Client: How does a nanobody grip a site made largely of loops, where oily side chains mingle with charges and backbone groups that need hydrogen bonds? My target is a DUF3299 domain-containing protein from Chitinophagaceae.

Target: MNKFILLVSCLGVLQSFVLQNEVLPVSWDTLQDVPFREAFVKEIGGYMLFPNFTPALKKLDGKIVRIEGYVVPFDKTGAKIALSANSYAACFFCGKAGPASVMTINLKVPNTKYRTDQYRSFKGKLRLNEKDVNEFYYILEGAEQVKQ

Starting nanobody: EVQLVESGGGLVQAGDSLRLSCTASGRTSSIIFFAWFRQAPGKEREFVSVILSTGDPLDYADSVRGRFSISADSAKNTVYLQMNSLKPEDTAVYYCAVATRFGSRSFDRRLGMDHWGQGTQVTVSS

Modelled complex:
């Protein structure tokens, strides 16, 4: 009786661990489906767009996700890259796409070999950023490149 | 803090070329990208071109695409704007700008820039 109860408890823990480690595929269509509000930001001296994250997006906060896009290697140390829904000609850095079309990829292992507009897939922990105007709306933490 | 100094402006004739330079000093390791903007008399400051601090050109305004070329010399903390086939419509004060923040939340590219140079005049006579 006690050994059977222990086995069921161990299976329950393993099932919870597997479910918590599931990698959710996320699309730019999902991430870009976010209403904005304008608010004045004193430190910038202008109106900025803030995301009103939907319940659907909030459910993704803190989840392990997979997303693909165009790489923009803006950080000389290789610790971070940007991932864009669009090639550099239409990307947010050039002002042709909205603030929900790009994210920060914080790499688990720094890599300086990425080139602008390489199309790559990453997995990591998604963090939603409503308030910090110095970061994008979306950040992928502990990120690793994966197969597309 | 970052300081930016532009040079290379002047008076030229239509069809001529000029090369603008922008040299950064101070906390240059924080620079994410460099941009060129320009302001003609009576007009708003407008985007011209942008380059990653790592040397990859990202974009050009449609009015200069194919005529202007942005480049960088990372060893000198310097970016260049090669302006070919100049037109009278290119007459403006040209500004170098940098972003040290990568999380801009505006469609206005000017608000993404947090340091600006003093500008260099380019005048193109017909």
């Amino acid at each position: 009786m006690n050994k059977f109860i222990l086995l069921v408890s161990c299976l329950g823990v393993l099932q919870s661990f597997v479910l918590q480690n599931e990698v959710l595929p996320v699309s730019w269509d999902t991430l870009q489906d976010v209403p904005f509000r304008e608010a004045f930001v004193k430190e910038i001296g202008g109106y900025m767009l803030f995301p009103n994250f939907t319940p659907a997006l909030k459910k993704l906060d803190g989840k392990i996700v997979r997303i693909e896009g165009y790489v923009v290697p803006f950080d000389k140390t290789g610790a971070k890259i940007a991932l864009s829904a669009n090639s550099y000609a239409a990307c947010f850095f050039c002002g042709k796409a909205g603030p929900a079309s790009v994210m920060t990829i914080n790499l688990k292992v720094p890599n300086t070999k990425y080139r602008t507009d390489q199309y790559r897939s990453f997995k990591g922990k998604l963090r939603l950023n409503e308030k910090d105007v110095n970061e994008f709306y979306y950040i992928l933490e502990g990120a690793e490149q994966v197969k597309q | 803090e970052v300081q930016l100094v532009e040079s290379g402006g002047g008076l030229v004739q239509a069809g001529d070329s000029l090369r603008l330079s922008c040299t950064a000093s101070g906390r240059t390791s924080s620079i994410i990208f460099f941009a060129w903007f320009r302001q003609a008399p009576g007009k708003e400051r407008e985007f011209v071109s942008v380059i990653l601090s790592t040397g990859d050109p990202l974009d050009y305004a449609d009015s200069v695409r194919g005529r202007f070329s942005i480049s960088a010399d990372s060893a000198k903390n310097t970016v260049y704007l090669q302006m070919n086939s100049l037109k009278p419509e290119d007459t403006a004060v040209y500004y170098c700008a940098v972003a040290t923040r990568f999380g801009s939340r505006s469609f206005d590219r000017r608000l993404g820039m947090d340091h600006w140079g003093q500008g260099t005049q380019v005048t193109v006579s017909s």

Consultant: It has to cover the oily parts without stranding the polar ones. All structures and outcomes here are computed, not measured. Numbering runs sequentially along each chain, following no antibody scheme.

Client: What does G to R at position 103, in the binder's CDR3, do?

Consultant: It is predicted to be neutral, so the starting design stays. Glycine only grazes the target, whereas arginine rests on target I44 and hydrogen-bonds to target N134. Binder R101 loses its own bond to N134, perhaps making this an even trade.

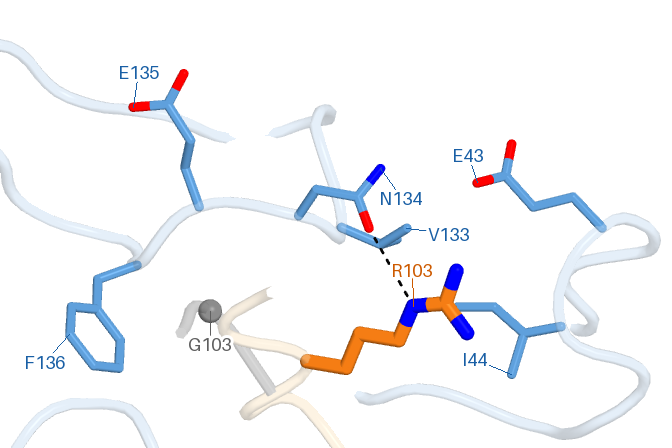
G to R at position 103 near target I44 and N134, with the old side chain gray, the new orange and the target blue. The close-ups each come from a single predicted structure, whose polar contacts are dashed; the text counts only contacts that most of the models share.

Client: And L to V at position 58, in CDR2?

Consultant: Predicted affinity hardly changes, and leucine stays. Valine makes firmer contact with target F93 and C94, but binder D59 loses its salt bridge to target K96, possibly cancelling the gain.

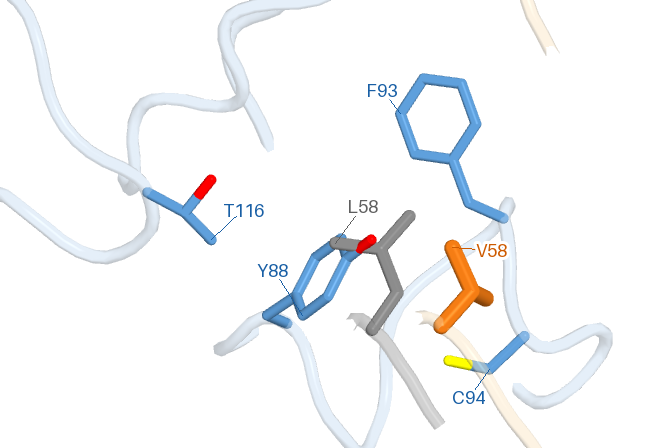
L to V at position 58, beside target Y88, F93 and C94.

Client: What about D to E at position 56, L to F at 58 and S to D at 106?

Consultant: Computed binding goes down sharply. Originally, binder D56 hydrogen-bonds to target T116 and binder S106 touches target M48. The variant cannot be placed reliably, so contacts cannot identify the cause.

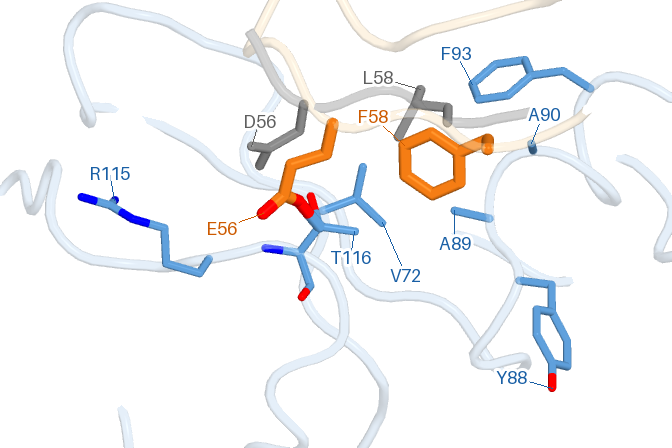
D to E at position 56 and L to F at 58, near target Y88, F93 and T116.

Client: Suppose we combine I to N at position 32, F to N at 33, R to K at 105 and F to L at 107?

Consultant: That is predicted to be damaging. Binder R105 lies against target M48, V133 and Y137 and hydrogen-bonds to the backbone of target N129, E130 and D132. Lysine keeps the charge but only touches target L49, suggesting that arginine's broad guanidinium group matters. Binder positions 33 and 107 also lose packing, so blame may be shared.

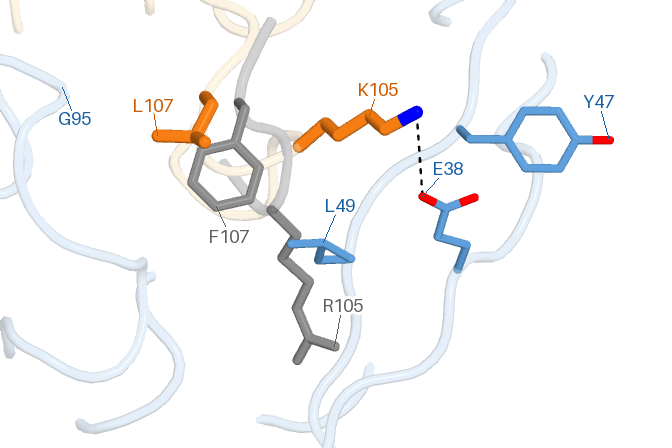
R to K at position 105 and F to L at 107 near target L49 and G95, with the old binder superimposed on the new pose.

Client: How about R to W at position 101, F to L at 102, S to Y at 104 and R to H at 105?

Consultant: The calculation disfavors this step. The new rings find packing partners, and histidine keeps arginine's nonpolar neighbors, but the bonds to target N129, E130 and D132 disappear. The binder shifts, its residue 102 leaving target F74. Extra packing apparently fails to compensate.

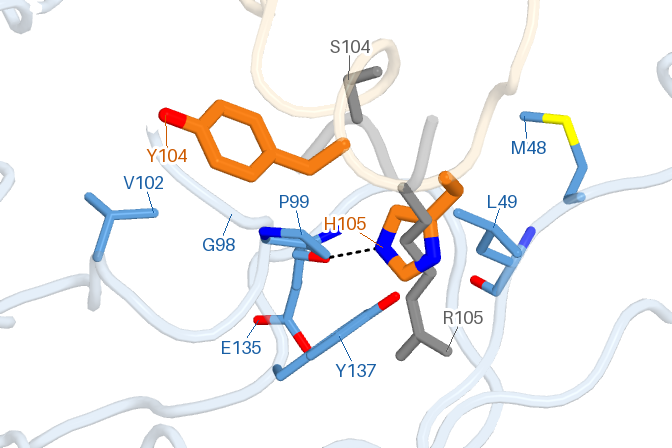
R to H at position 105 and S to Y at 104, among target M48, P99 and Y137.

Client: And S to R at position 53, L to I at 58, S to G at 106 and R to I at 109?

Consultant: Predicted affinity decreases. The new arginine sits beside target K76, where like charges may repel. Binder position 109 loses its hydrogen bond to target C94, and the pose moves, although binder I58 gains packing.

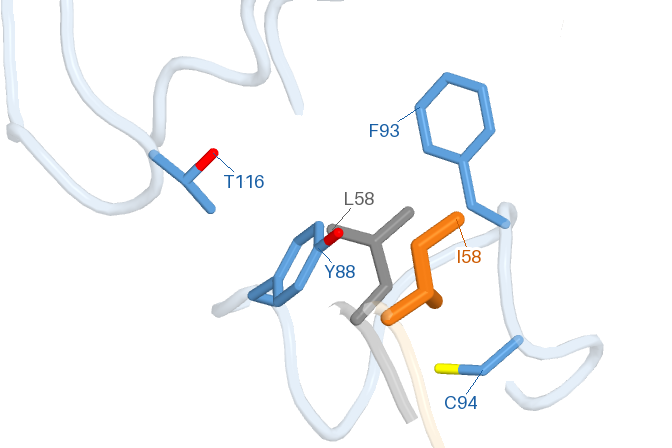
L to I at position 58, beside target Y88, F93 and C94.

Client: What of F to V at position 33, S to D at 53 and S to E at 106?

Consultant: Together they are predicted to be deleterious. Aspartate forms a salt bridge with target K76 and valine still reaches target F93, but glutamate loosens the contact with target M48, and binder R101 loses its hydrogen bond. The charge pair seems insufficient to offset the losses.

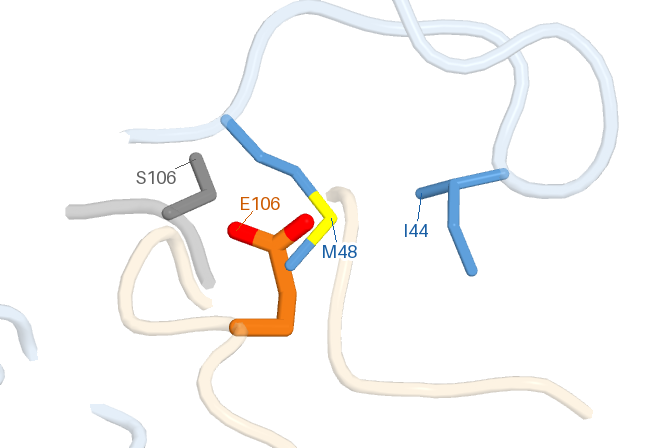
S to E at position 106 near target I44 and M48, with the old binder overlaid on the new pose.

Client: What does F to E at position 107 do alone?

Consultant: Computed binding goes down. Phenylalanine covers target L49, A97, G98 and P99, a nonpolar patch probably ill suited to a carboxylate. Glutamate finds no lasting partner, the binder shifts, and its R105 loses bonds to the target backbone.

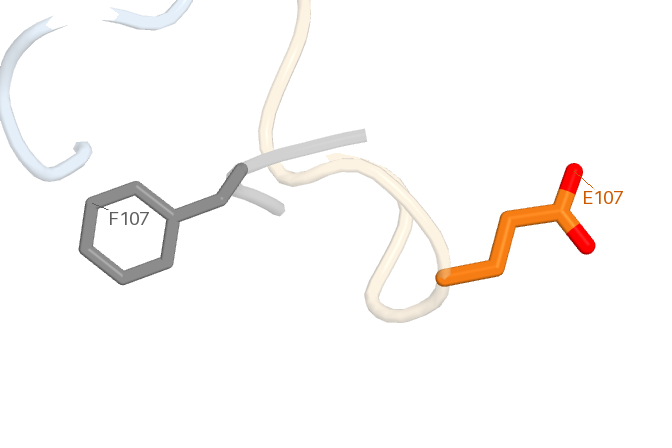
F to E at position 107, with the old binder overlaid on the new pose and no target residue near enough to draw.

Client: And T to Q at position 54?

Consultant: The substitution is predicted to be tolerated, without gain. Either polar side chain leans on target K76. The starting nanobody remains the best design so far.

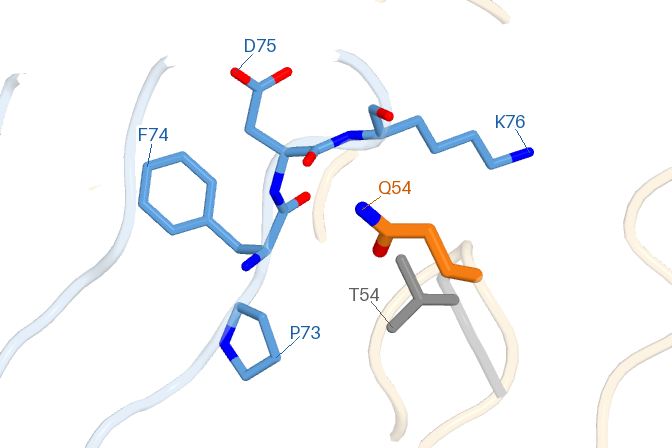
T to Q at position 54, near target F74 and K76.

Client: What about S to F at position 53?

Consultant: Predicted affinity increases, making this the best design so far. Serine scarcely reaches target F74 and K76, while phenylalanine lies against both, plausibly covering the ring of one and the hydrocarbon stem of the other.

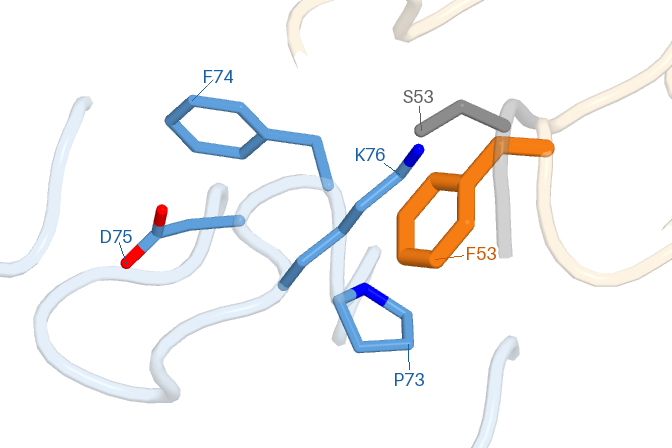
S to F at position 53, beside target F74 and K76.

Client: From there, what about F to S at position 53, L to I at 58 and R to F at 105?

Consultant: This step is disfavored by the calculation and dropped. Serine trades the ring's packing for a hydrogen bond to the backbone of target F74. The pose shifts, and binder F105, lacking side-chain donors, cannot replace arginine's bonds to target N129, E130 and D132.

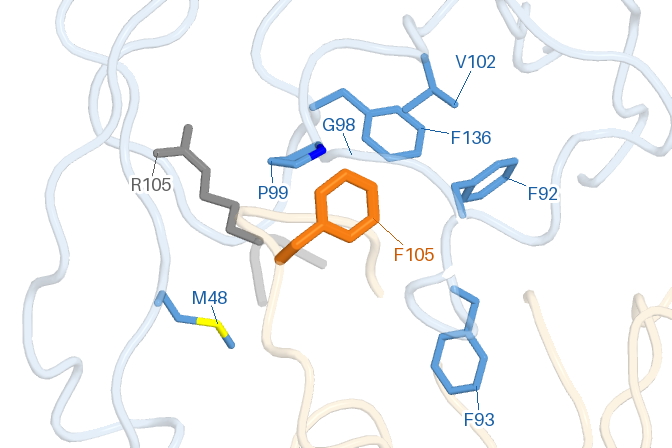
R to F at position 105, near target M48, P99 and F136.

Client: And S to W at position 104, R to T at 105 and S to E at 106?

Consultant: Predicted affinity decreases greatly. Tryptophan adds packing against target P99 and F136, but the binder moves and threonine retains almost none of arginine's contacts, probably the larger effect.

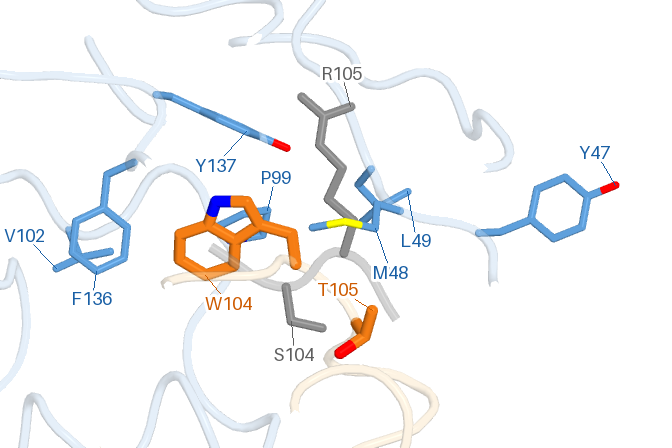
R to T at position 105 and S to W at 104 near target M48, L49 and P99, with the old binder overlaid on the new pose.

Client: What happens with L to M at position 58, F to L at 102, G to Y at 103 and S to G at 104?

Consultant: Computed binding goes up, and all four join binder F53 in the best design so far. Tyrosine packs against target I44, M48, V133 and N134, where glycine offers little. Leucine keeps target F74, F93 and F136 covered, and binder position 58 moves from target Y88 to F93. The tyrosine is a plausible contributor, but nothing isolates it.

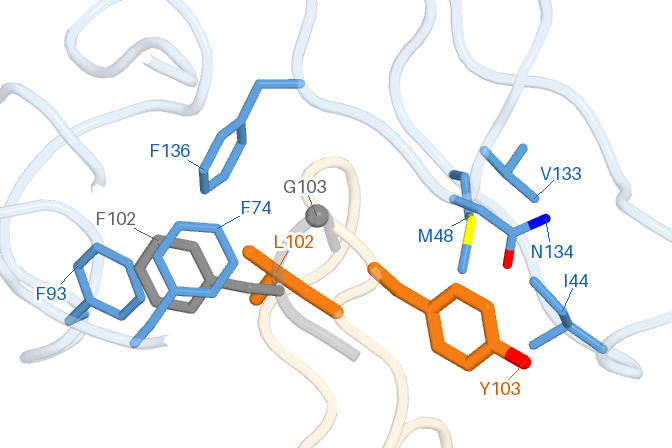
F to L at position 102 and G to Y at 103, among target I44, M48, F74 and F136.

Client: Then Y to W at position 103?

Consultant: It is predicted to be deleterious, so tyrosine stays. Tryptophan holds target I44 and M48 but gives up V133 and N134, suggesting that the larger ring fits this space less well.

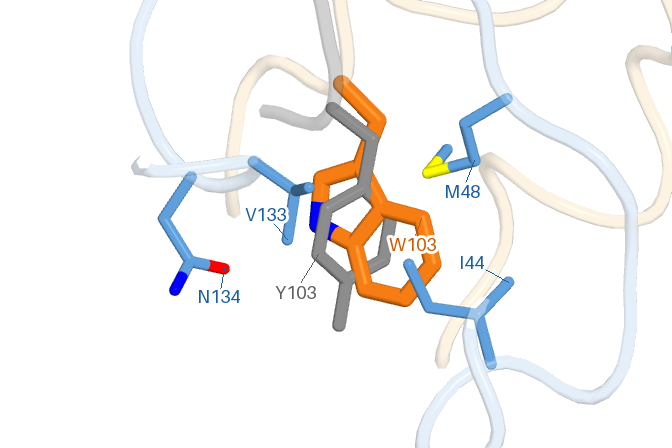
Y to W at position 103, near target I44, M48, V133 and N134.

Client: How about S to D at position 29, F to S at 53 and M to Y at 113?

Consultant: The combination is predicted to be beneficial and is carried forward. Binder position 29, previously just brushing target K76, now rests on target T77. Position 53 loses its packing, but binder T54 gains a hydrogen bond to the backbone of target P73, so CDR2 may have another way to settle. Neither residue at binder position 113 makes lasting target contact, and the contacts explain the gain only partly.

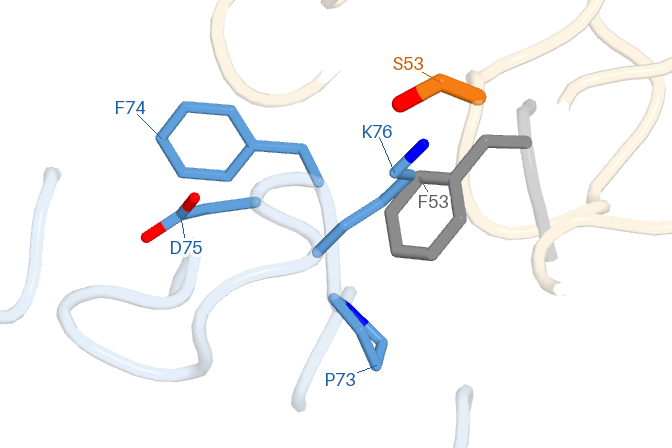
F to S at position 53, beside target P73, F74 and K76.

Client: And D to L at position 56, R to N at 101, R to F at 105 and L to S at 111?

Consultant: The calculation strongly disfavors them. Leucine keeps aspartate's packing on target Y88 and T116 but loses the hydrogen bonds. The binder shifts, its R105 network vanishes, and its position 111 releases target I44. These losses probably add up.

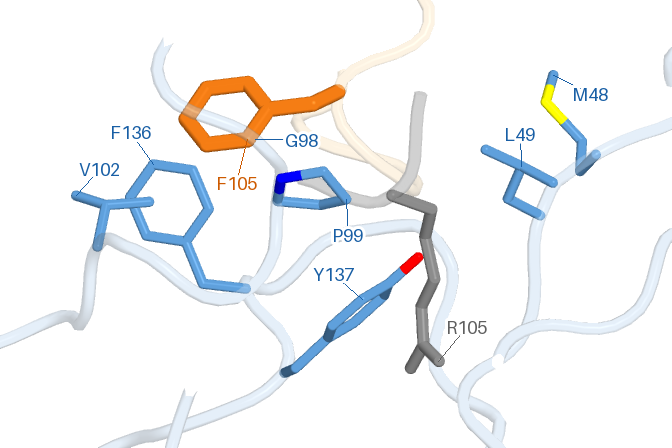
R to F at position 105, near target M48, G98 and P99.

Client: What about L to R at position 52, T to I at 54, R to I at 101 and L to V at 102?

Consultant: Computed binding goes down steeply. The nanobody adopts a different pose, its position 52 leaving target Y88 and F93, position 54 losing steady contact, and position 102 moving to target M48 and L49. Putting a charge against the aromatic patch may contribute.

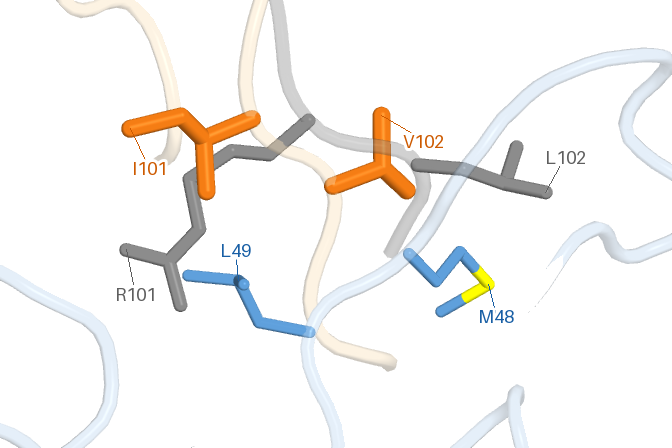
L to V at position 102 and R to I at 101 near target M48 and L49, with the old binder overlaid on the new pose.

Client: Which design comes out best overall?

Consultant: The one carrying D29, M58, L102, Y103, G104 and Y113, with serine restored at 53. Its predicted affinity increases greatly over the start, and its interface is modelled with confidence.

Final nanobody: EVQLVESGGGLVQAGDSLRLSCTASGRTDSIIFFAWFRQAPGKEREFVSVILSTGDPMDYADSVRGRFSISADSAKNTVYLQMNSLKPEDTAVYYCAVATRLYGRSFDRRLGYDHWGQGTQVTVSS

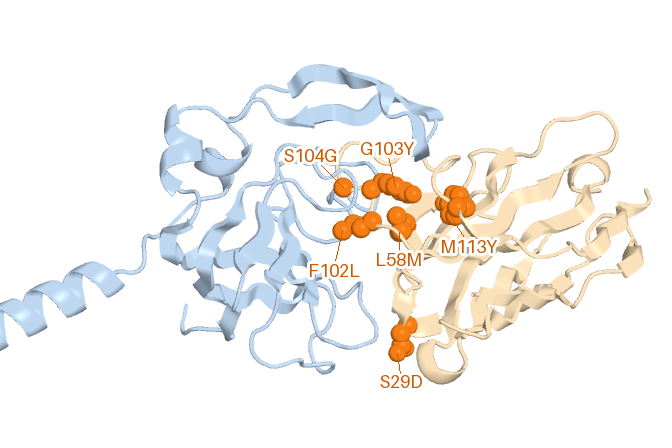
The final complex, with the target pale blue, the binder pale orange and side chains that differ from the start as orange spheres.

Client: So what does this target want from a binder?

Consultant: The predictions favor arginine at binder position 105, packed against target M48, V133 and Y137 while bonding to the backbone of target N129, E130 and D132. Every step replacing it fares worse, though always alongside other substitutions.

Around it, they favor nonpolar cover: leucine or phenylalanine at binder position 102 against target F74 and F136, tyrosine at 103 against target I44 and M48, and phenylalanine at 107. Binder F33, L52 and M58 gather around target F93. Polar contacts complete the interface, with binder T54 bonding to the backbone of target P73 and binder D56 to target Y88 and T116. Binder position 53 suits phenylalanine or serine, depending on the rest of the design.

The calculations argue against glutamate at binder position 107 and tryptophan in place of tyrosine at 103. More tentatively, since the evidence comes from combined substitutions, they discourage arginine at 52 or 53 and acidic side chains at 106.